The target is the bacillithiol system redox-active protein YtxJ from Bacillaceae: MELLTTKEAFEQAVKNNASLVLLKHSLTCPISSKAKRQFVKFHENHEVPSYIIHIQENRDLSDYVAEYFGIKHESPQVFLIKNGEVIFDASHWNVTAKKLEKVVQ

The starting binder is a nanobody: QVQLQESGGGLVQPGGSLRLSCAASGFPFSMYWMYWVRQAPEKGLEWVSTINWDGSRKYYADSVKGRFTVSRDNAKNTLYLQMNSLKPEDAAQYYCAKGIRIGGILILLYRGQGTQVTVSS

Computed backbone of the complex, before any changes:
Amino acid sequence: MELLTTKEAFEQAVKNNASLVLLKHSLTCPISSKAKRQFVKFHENHEVPSYIIHIQENRDLSDYVAEYFGIKHESPQVFLIKNGEVIFDASHWNVTAKKLEKVVQ
Amino acid sequence: QVQLQESGGGLVQPGGSLRLSCAASGFPFSMYWMYWVRQAPEKGLEWVSTINWDGSRKYYADSVKGRFTVSRDNAKNTLYLQMNSLKPEDAAQYYCAKGIRIGGILILLYRGQGTQVTVSS
Repeated sequence: MELLTTKEAFEQAVKNNASLVLLKHSLTCPISSKAKRQFVKFHENHEVPSYIIHIQENRDLSDYVAEYFGIKHESPQVFLIKNGEVIFDASHWNVTAKKLEKVVQ
Repeated sequence: QVQLQESGGGLVQPGGSLRLSCAASGFPFSMYWMYWVRQAPEKGLEWVSTINWDGSRKYYADSVKGRFTVSRDNAKNTLYLQMNSLKPEDAAQYYCAKGIRIGGILILLYRGQGTQVTVSS
């Protein structure tokens, strides 16, 4: 798993990977802490490149990602991105390893 | 699957008005930015308008500012374009679209079949 902190790093992650998962994570939110545990659980069982944005430390990047994909920002929020397109998104209590596993195949 | 269906086009006189609709399905419409683009005969696609997921931000091409208004009804999964003071240069096939922005460039991933707007006396 890799932290993204810049627009350029985010764009390179999307450009360089045919498939990736991205978690927007709030460091101070209990719901987001659960979402992160689910994201880590998914990553431990799969060979998909996995990235995290810490929302509070990188608010400008978090907003850029929402504008880039043309999608409402939520916290926490996970994306499965294939060939530069968000093909699955989930937020809040819906960020689960089970849902990611159903769509990653 | 993403489906977009435009309607409301037709023949109007210069100075007239039309309201276009776009019915959306197959994705969580209320989460996404939406776009209107148009294509006149033998011309490329031209961006017309952008609206964010809740309608709080709206953007227009200079050629349509003050005449066109984009809106959405998330309860009905429908996008609208109110076109007033229509000019002959507005005649085109109009498409609603879903896409992404890379470096300020809009890349359209999905669009509908389009609806024809004709402006003539």

The site on YtxJ runs from a helix carrying Glu67, Tyr68 and Phe69, through a loop spanning Gly70 to Glu74, to strands bearing Gln77, Glu85 and Asp89. The nanobody faces it with its binding loops, CDR1, CDR2 and CDR3. Numbering is sequential along each chain and follows no antibody scheme. Every structure and outcome here reflects a computed picture of the interface, not a laboratory measurement.

## Step 1: positions 53 and 101

Q: What comes of tyrosine in place of Trp53 in CDR2, with glutamate in place of Arg101 in CDR3?

A: The pair is predicted to be harmful, so the starting design remains the current lead. Trp53 rests against target Lys72, and Arg101 shares a backbone hydrogen bond with target Tyr68. The variant cannot be placed reliably, and neither substitution can be blamed alone.

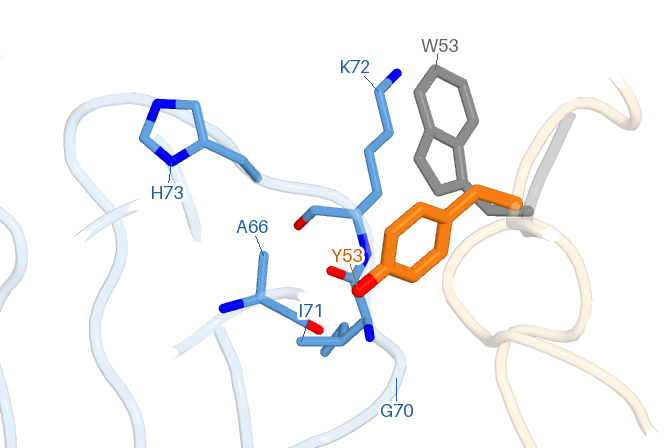
Tyrosine (orange) in place of Trp53 (gray), overlaid on the earlier pose near target Ile71 and Lys72 (blue). These views use one predicted model apiece and draw its polar contacts as dashes; the text follows the consensus of the predictions, so the two can differ.

## Step 2: position 28

Q: How does lysine in place of Pro28 in CDR1 fare?

A: It is expected to enhance affinity and joins the current lead. Proline only grazes target Asp89, whereas lysine forms a salt bridge with it and a hydrogen bond to its backbone. A long, positive side chain appears well suited to this acidic residue.

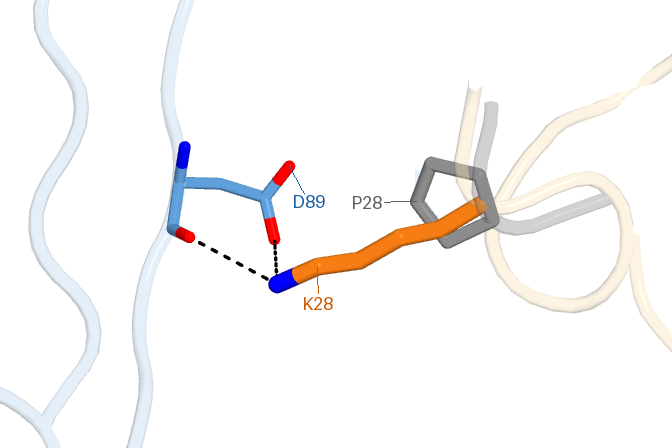
Lysine in place of Pro28, beside target Asp89.

## Step 3: position 101

Q: What about isoleucine in place of Arg101?

A: This is expected to reduce affinity and is dropped. The backbone hydrogen bond to target Tyr68 survives, so the contacts do not explain the loss.

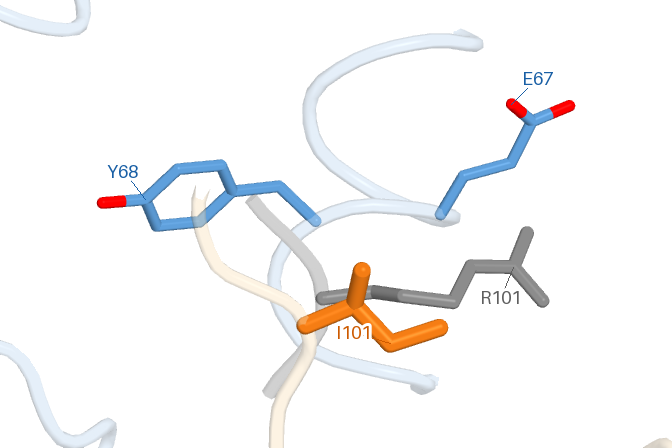
Isoleucine in place of Arg101, near target Glu67 and Tyr68.

## Step 4: position 100

Q: What does histidine in place of Ile100 do in CDR3?

A: It is predicted to be harmful, so isoleucine stays. Ile100 lies against target Tyr68 and Phe69. Histidine keeps Phe69 and hydrogen-bonds to the backbone of target Gly84, but gives up Tyr68. Binder Arg101 also loses its bond to Tyr68, and binder Met31 its contact with target Ile71. The aromatic patch seems to prefer a nonpolar partner.

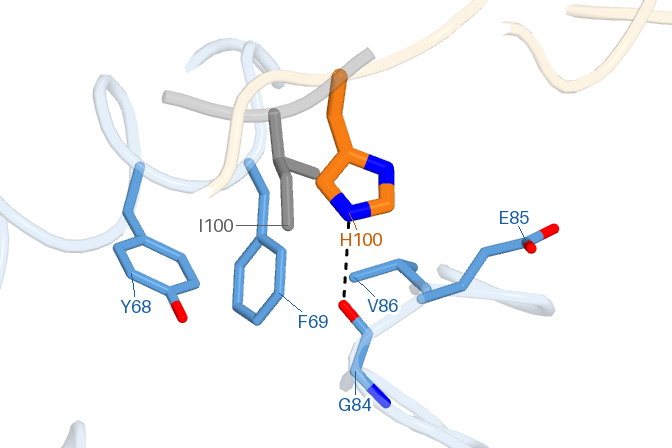
Histidine in place of Ile100, near target Tyr68, Phe69 and Gly84.

## Step 5: positions 33 and 100

Q: What follows from leucine in place of Trp33 in CDR1, plus lysine in place of Ile100?

A: Together they are expected to reduce affinity sharply, and neither is kept. Trp33 covers target Gly70 and bonds to it backbone to backbone, while Ile100 meets the aromatic patch. No dependable binding mode remains, perhaps because of the lost ring, the new charge or both.

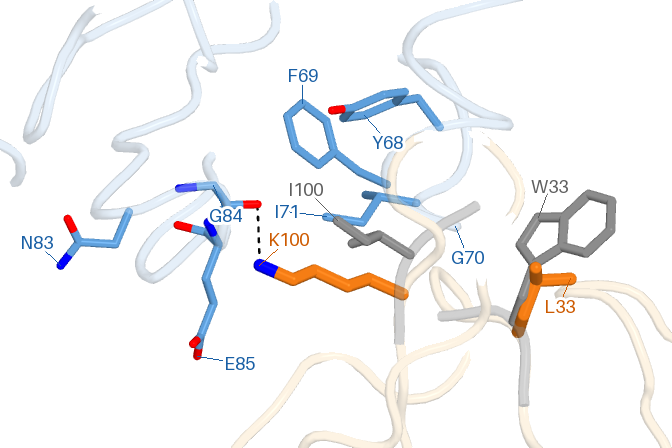
Leucine in place of Trp33 and lysine in place of Ile100, near target Tyr68, Phe69 and Gly70.

## Step 6: position 98

Q: What is the effect of alanine in place of Lys98 in CDR3?

A: It is predicted to be very harmful and is discarded. Lys98 has no consistent contact with the target, yet without it the complex becomes uncertain. It may support the loop's shape, though the contacts cannot show this.

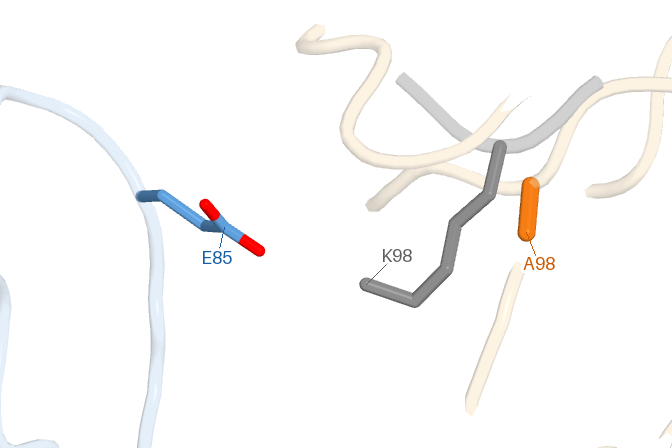
Alanine in place of Lys98, overlaid on the earlier pose near target Glu85.

## Step 7: positions 53 and 102

Q: How do asparagine in place of Trp53 and alanine in place of Ile102, in CDR3, fare together?

A: They are predicted to be helpful, and both enter the current lead. The smaller residues still touch target Lys72 and Tyr68, respectively, and binder Trp33 gains contact with target Glu67 and Ile71. Meanwhile, binder Lys28 loses its bond to the backbone of target Asp89, and binder Tyr110 its packing against target Glu85. Less bulk may let Trp33 settle closer, but this step cannot divide the credit.

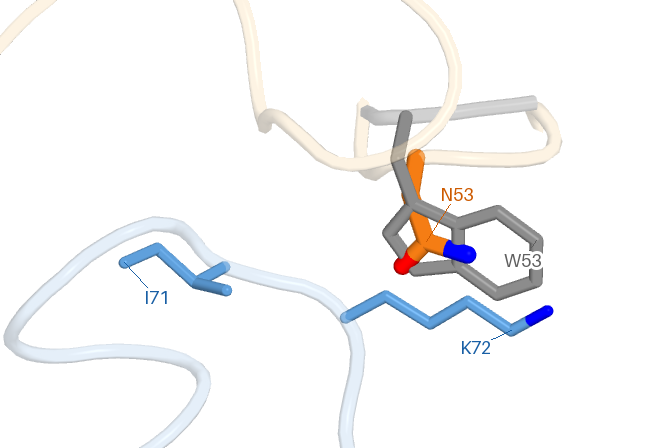
Asparagine in place of Trp53, near target Ile71 and Lys72.

## Step 8: position 53

Q: What happens with leucine in place of Asn53?

A: It is expected to reduce affinity greatly, so asparagine stays. Asn53 sits against target Lys72, while the leucine variant finds no convincing fit. Size or greasiness alone cannot explain this, since the larger tryptophan is accommodated in earlier designs.

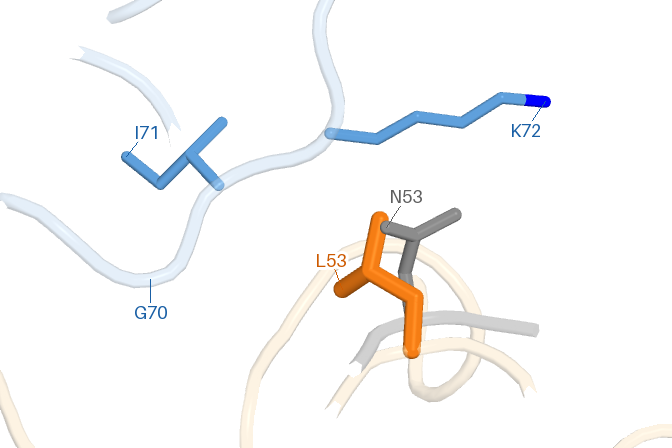
Leucine in place of Asn53, near target Gly70, Ile71 and Lys72.

## Step 9: position 99

Q: How does CDR3 respond to histidine in place of Gly99?

A: The substitution is predicted to be very harmful and is rejected. Glycine just brushes target Phe69, and with histidine the binder has no reliable placement. There may be no room for a ring, or the loop may need glycine's flexibility.

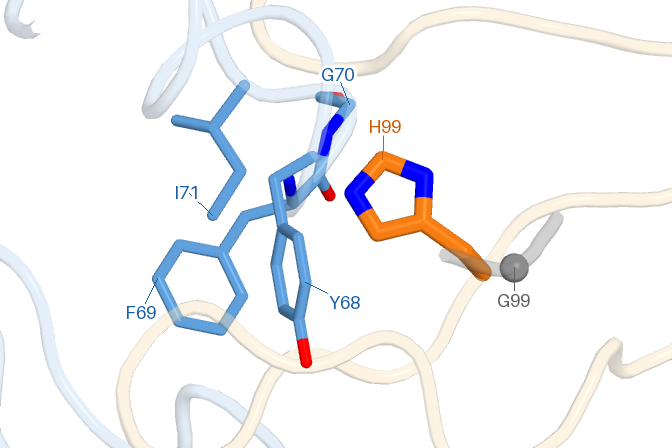
Histidine in place of Gly99, overlaid on the earlier pose near target Phe69 and Gly70.

## Step 10: position 57

Q: What about glycine in place of Arg57 in CDR2?

A: This is expected to enhance affinity and is carried forward. Neither residue steadily touches the target, but binder Lys28 regains its bond to the backbone of target Asp89, and binder Tyr110 again leans on target Glu85. The benefit is presumably indirect.

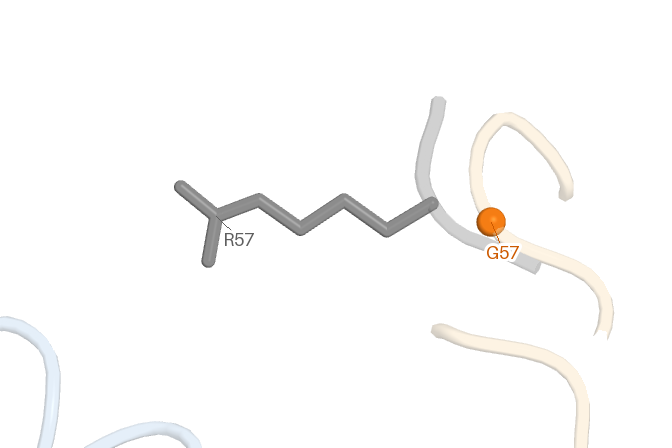
Glycine in place of Arg57, with no target residue close enough to draw.

## Step 11: position 33

Q: What does asparagine in place of Trp33 do?

A: It is expected to reduce affinity steeply, so tryptophan remains. Trp33 spans target Glu67, Gly70 and Ile71, and the variant has no trustworthy arrangement. A small polar group probably cannot replace that broad surface.

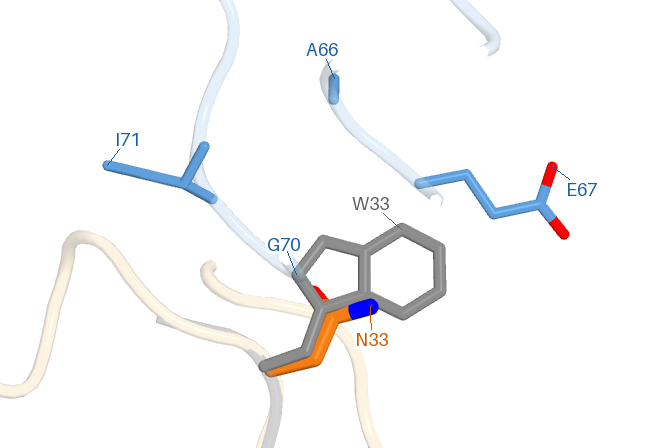
Asparagine in place of Trp33, overlaid on the earlier pose near target Glu67, Gly70 and Ile71.

## Step 12: positions 28 and 31

Q: What comes of tyrosine in place of both Lys28 and Met31 in CDR1?

A: The pair is predicted to be very harmful and is set aside. Tyr28 loses lysine's hold on target Asp89. Tyr31 keeps methionine's contacts with target Ile71 and Lys72, leaves Glu74, and hydrogen-bonds to target Gln77 and Asp89. Binder Trp33 picks up target Ala66, but binder Ile100 and Tyr110 part from target Tyr68 and Glu85, respectively. The new bonds apparently fail to offset these losses.

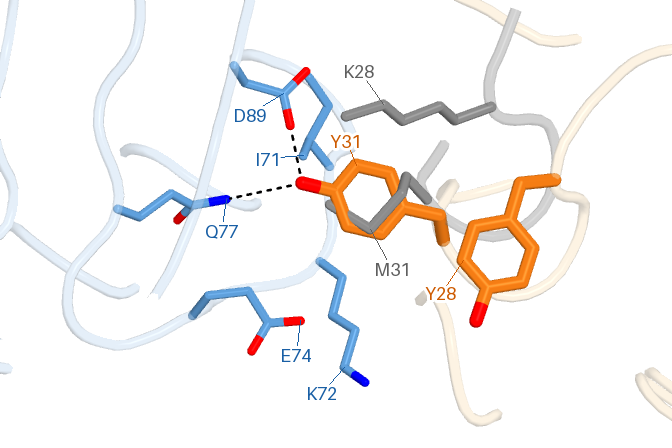
Tyrosines in place of Lys28 and Met31, near target Lys72, Gln77 and Asp89.

## Step 13: position 101

Q: How does tyrosine in place of Arg101 fare?

A: It is expected to reduce affinity, and arginine stays. Tyrosine keeps the backbone bond to target Tyr68 and even adds contact with target Glu67. Since isoleucine also falls short, arginine's charge near that glutamate may matter, although no salt bridge is modelled.

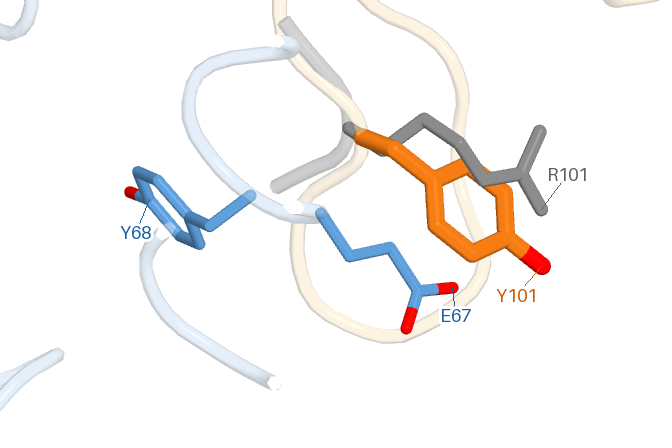
Tyrosine in place of Arg101, near target Glu67 and Tyr68.

## Step 14: position 32

Q: What is the effect of lysine in place of Tyr32 in CDR1?

A: Lysine is predicted to be very harmful and is not kept. Tyr32 nestles against target Ile71, whereas the variant docks without confidence. A flexible, charged chain is probably a poor partner for that hydrophobic residue.

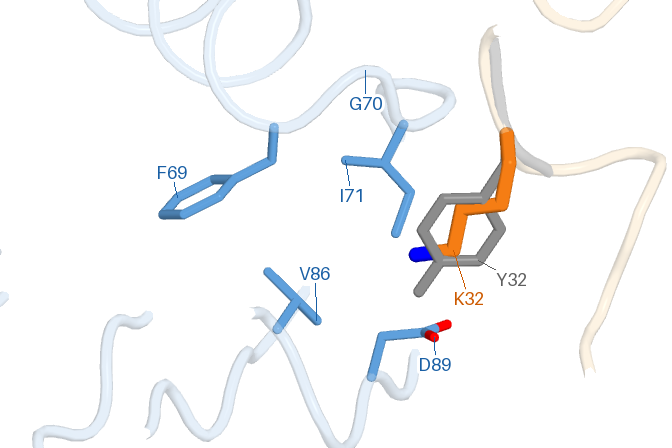
Lysine in place of Tyr32, overlaid on the earlier pose near target Ile71 and Asp89.

## Step 15: position 31

Q: What happens with glutamate in place of Met31?

A: It is expected to reduce affinity severely, leaving the current lead unchanged. Methionine lies along target Ile71, Lys72 and Glu74, with a backbone bond to Lys72. Glutamate yields no credible complex, possibly because target Glu74 and Asp89 repel it.

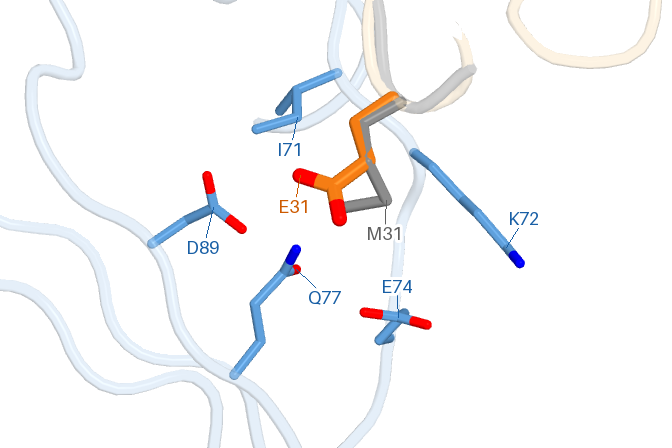
Glutamate in place of Met31, overlaid on the earlier pose near target Ile71, Glu74 and Asp89.

## Step 16: positions 32 and 33

Q: What follows from leucine in place of Tyr32 and proline in place of Trp33?

A: The combination is predicted to be very harmful and is dropped. Both original rings touch target Ile71, and without them the binder's position is uncertain. Proline also lacks a backbone NH, which could disrupt the bond to target Gly70, but its effect is not isolated.

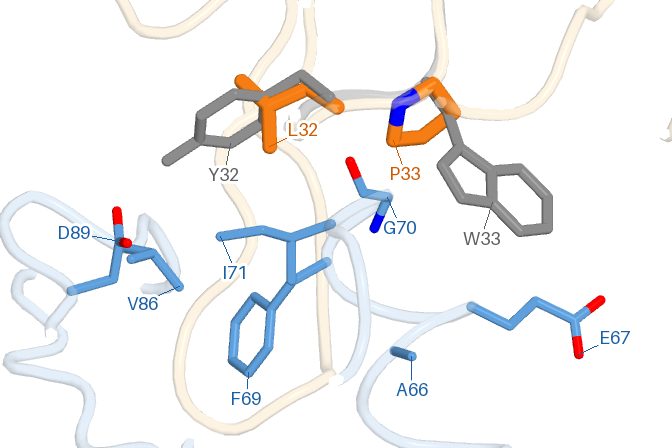
Leucine in place of Tyr32 and proline in place of Trp33, overlaid on the earlier pose near target Gly70 and Ile71.

## Step 17: position 102

Q: What does isoleucine in place of Ala102 do?

A: It is expected to reduce affinity, so alanine stays. Both residues touch target Tyr68, and the contacts do not explain the difference. The reversal does suggest that alanine contributes to the gain in step 7.

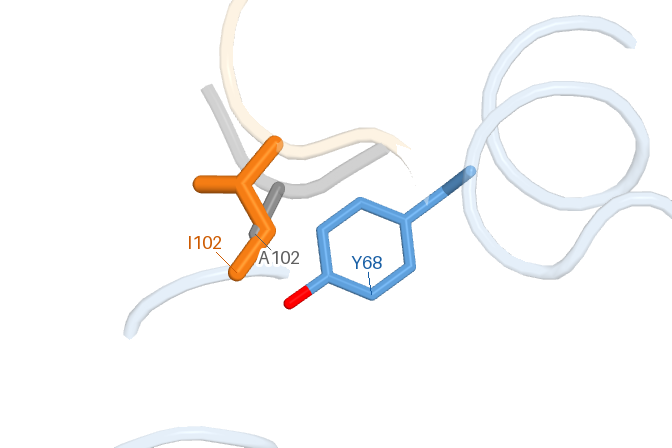
Isoleucine in place of Ala102, beside target Tyr68.

## The resulting design

The best design in the series carries Lys28, Asn53, Gly57 and Ala102: QVQLQESGGGLVQPGGSLRLSCAASGFKFSMYWMYWVRQAPEKGLEWVSTINNDGSGKYYADSVKGRFTVSRDNAKNTLYLQMNSLKPEDAAQYYCAKGIRAGGILILLYRGQGTQVTVSS

Together these substitutions are expected to enhance affinity greatly over the start, though the interface is predicted with only moderate confidence.

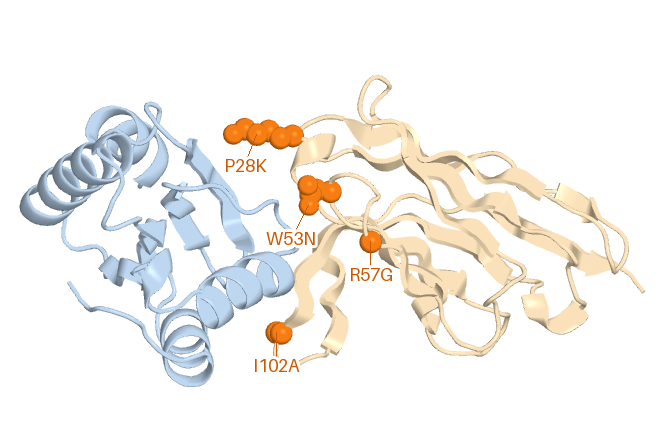
The whole final complex, with the target pale blue, the binder pale orange and side chains that differ from the start as orange spheres.

## What this target wants

The predictions favor a CDR1 that pairs backbone to backbone with target Gly70 and Lys72 and surrounds target Ile71 with nonpolar Met31 and aromatic Tyr32 and Trp33. They also favor a positive Lys28 reaching target Asp89. In CDR3, they prefer nonpolar Ile100 on target Tyr68 and Phe69, arginine at 101 and a small alanine at 102. Binder Leu109 and Tyr110 meet target Glu85, though neither is varied.

Among binder positions with little direct contact, the predictions favor Gly57, Lys98 and Gly99. They argue against leucine at 53, an acid at 31, lysine at 32 and loss of the ring at 33, and against trading established packing or a salt bridge for new hydrogen bonds.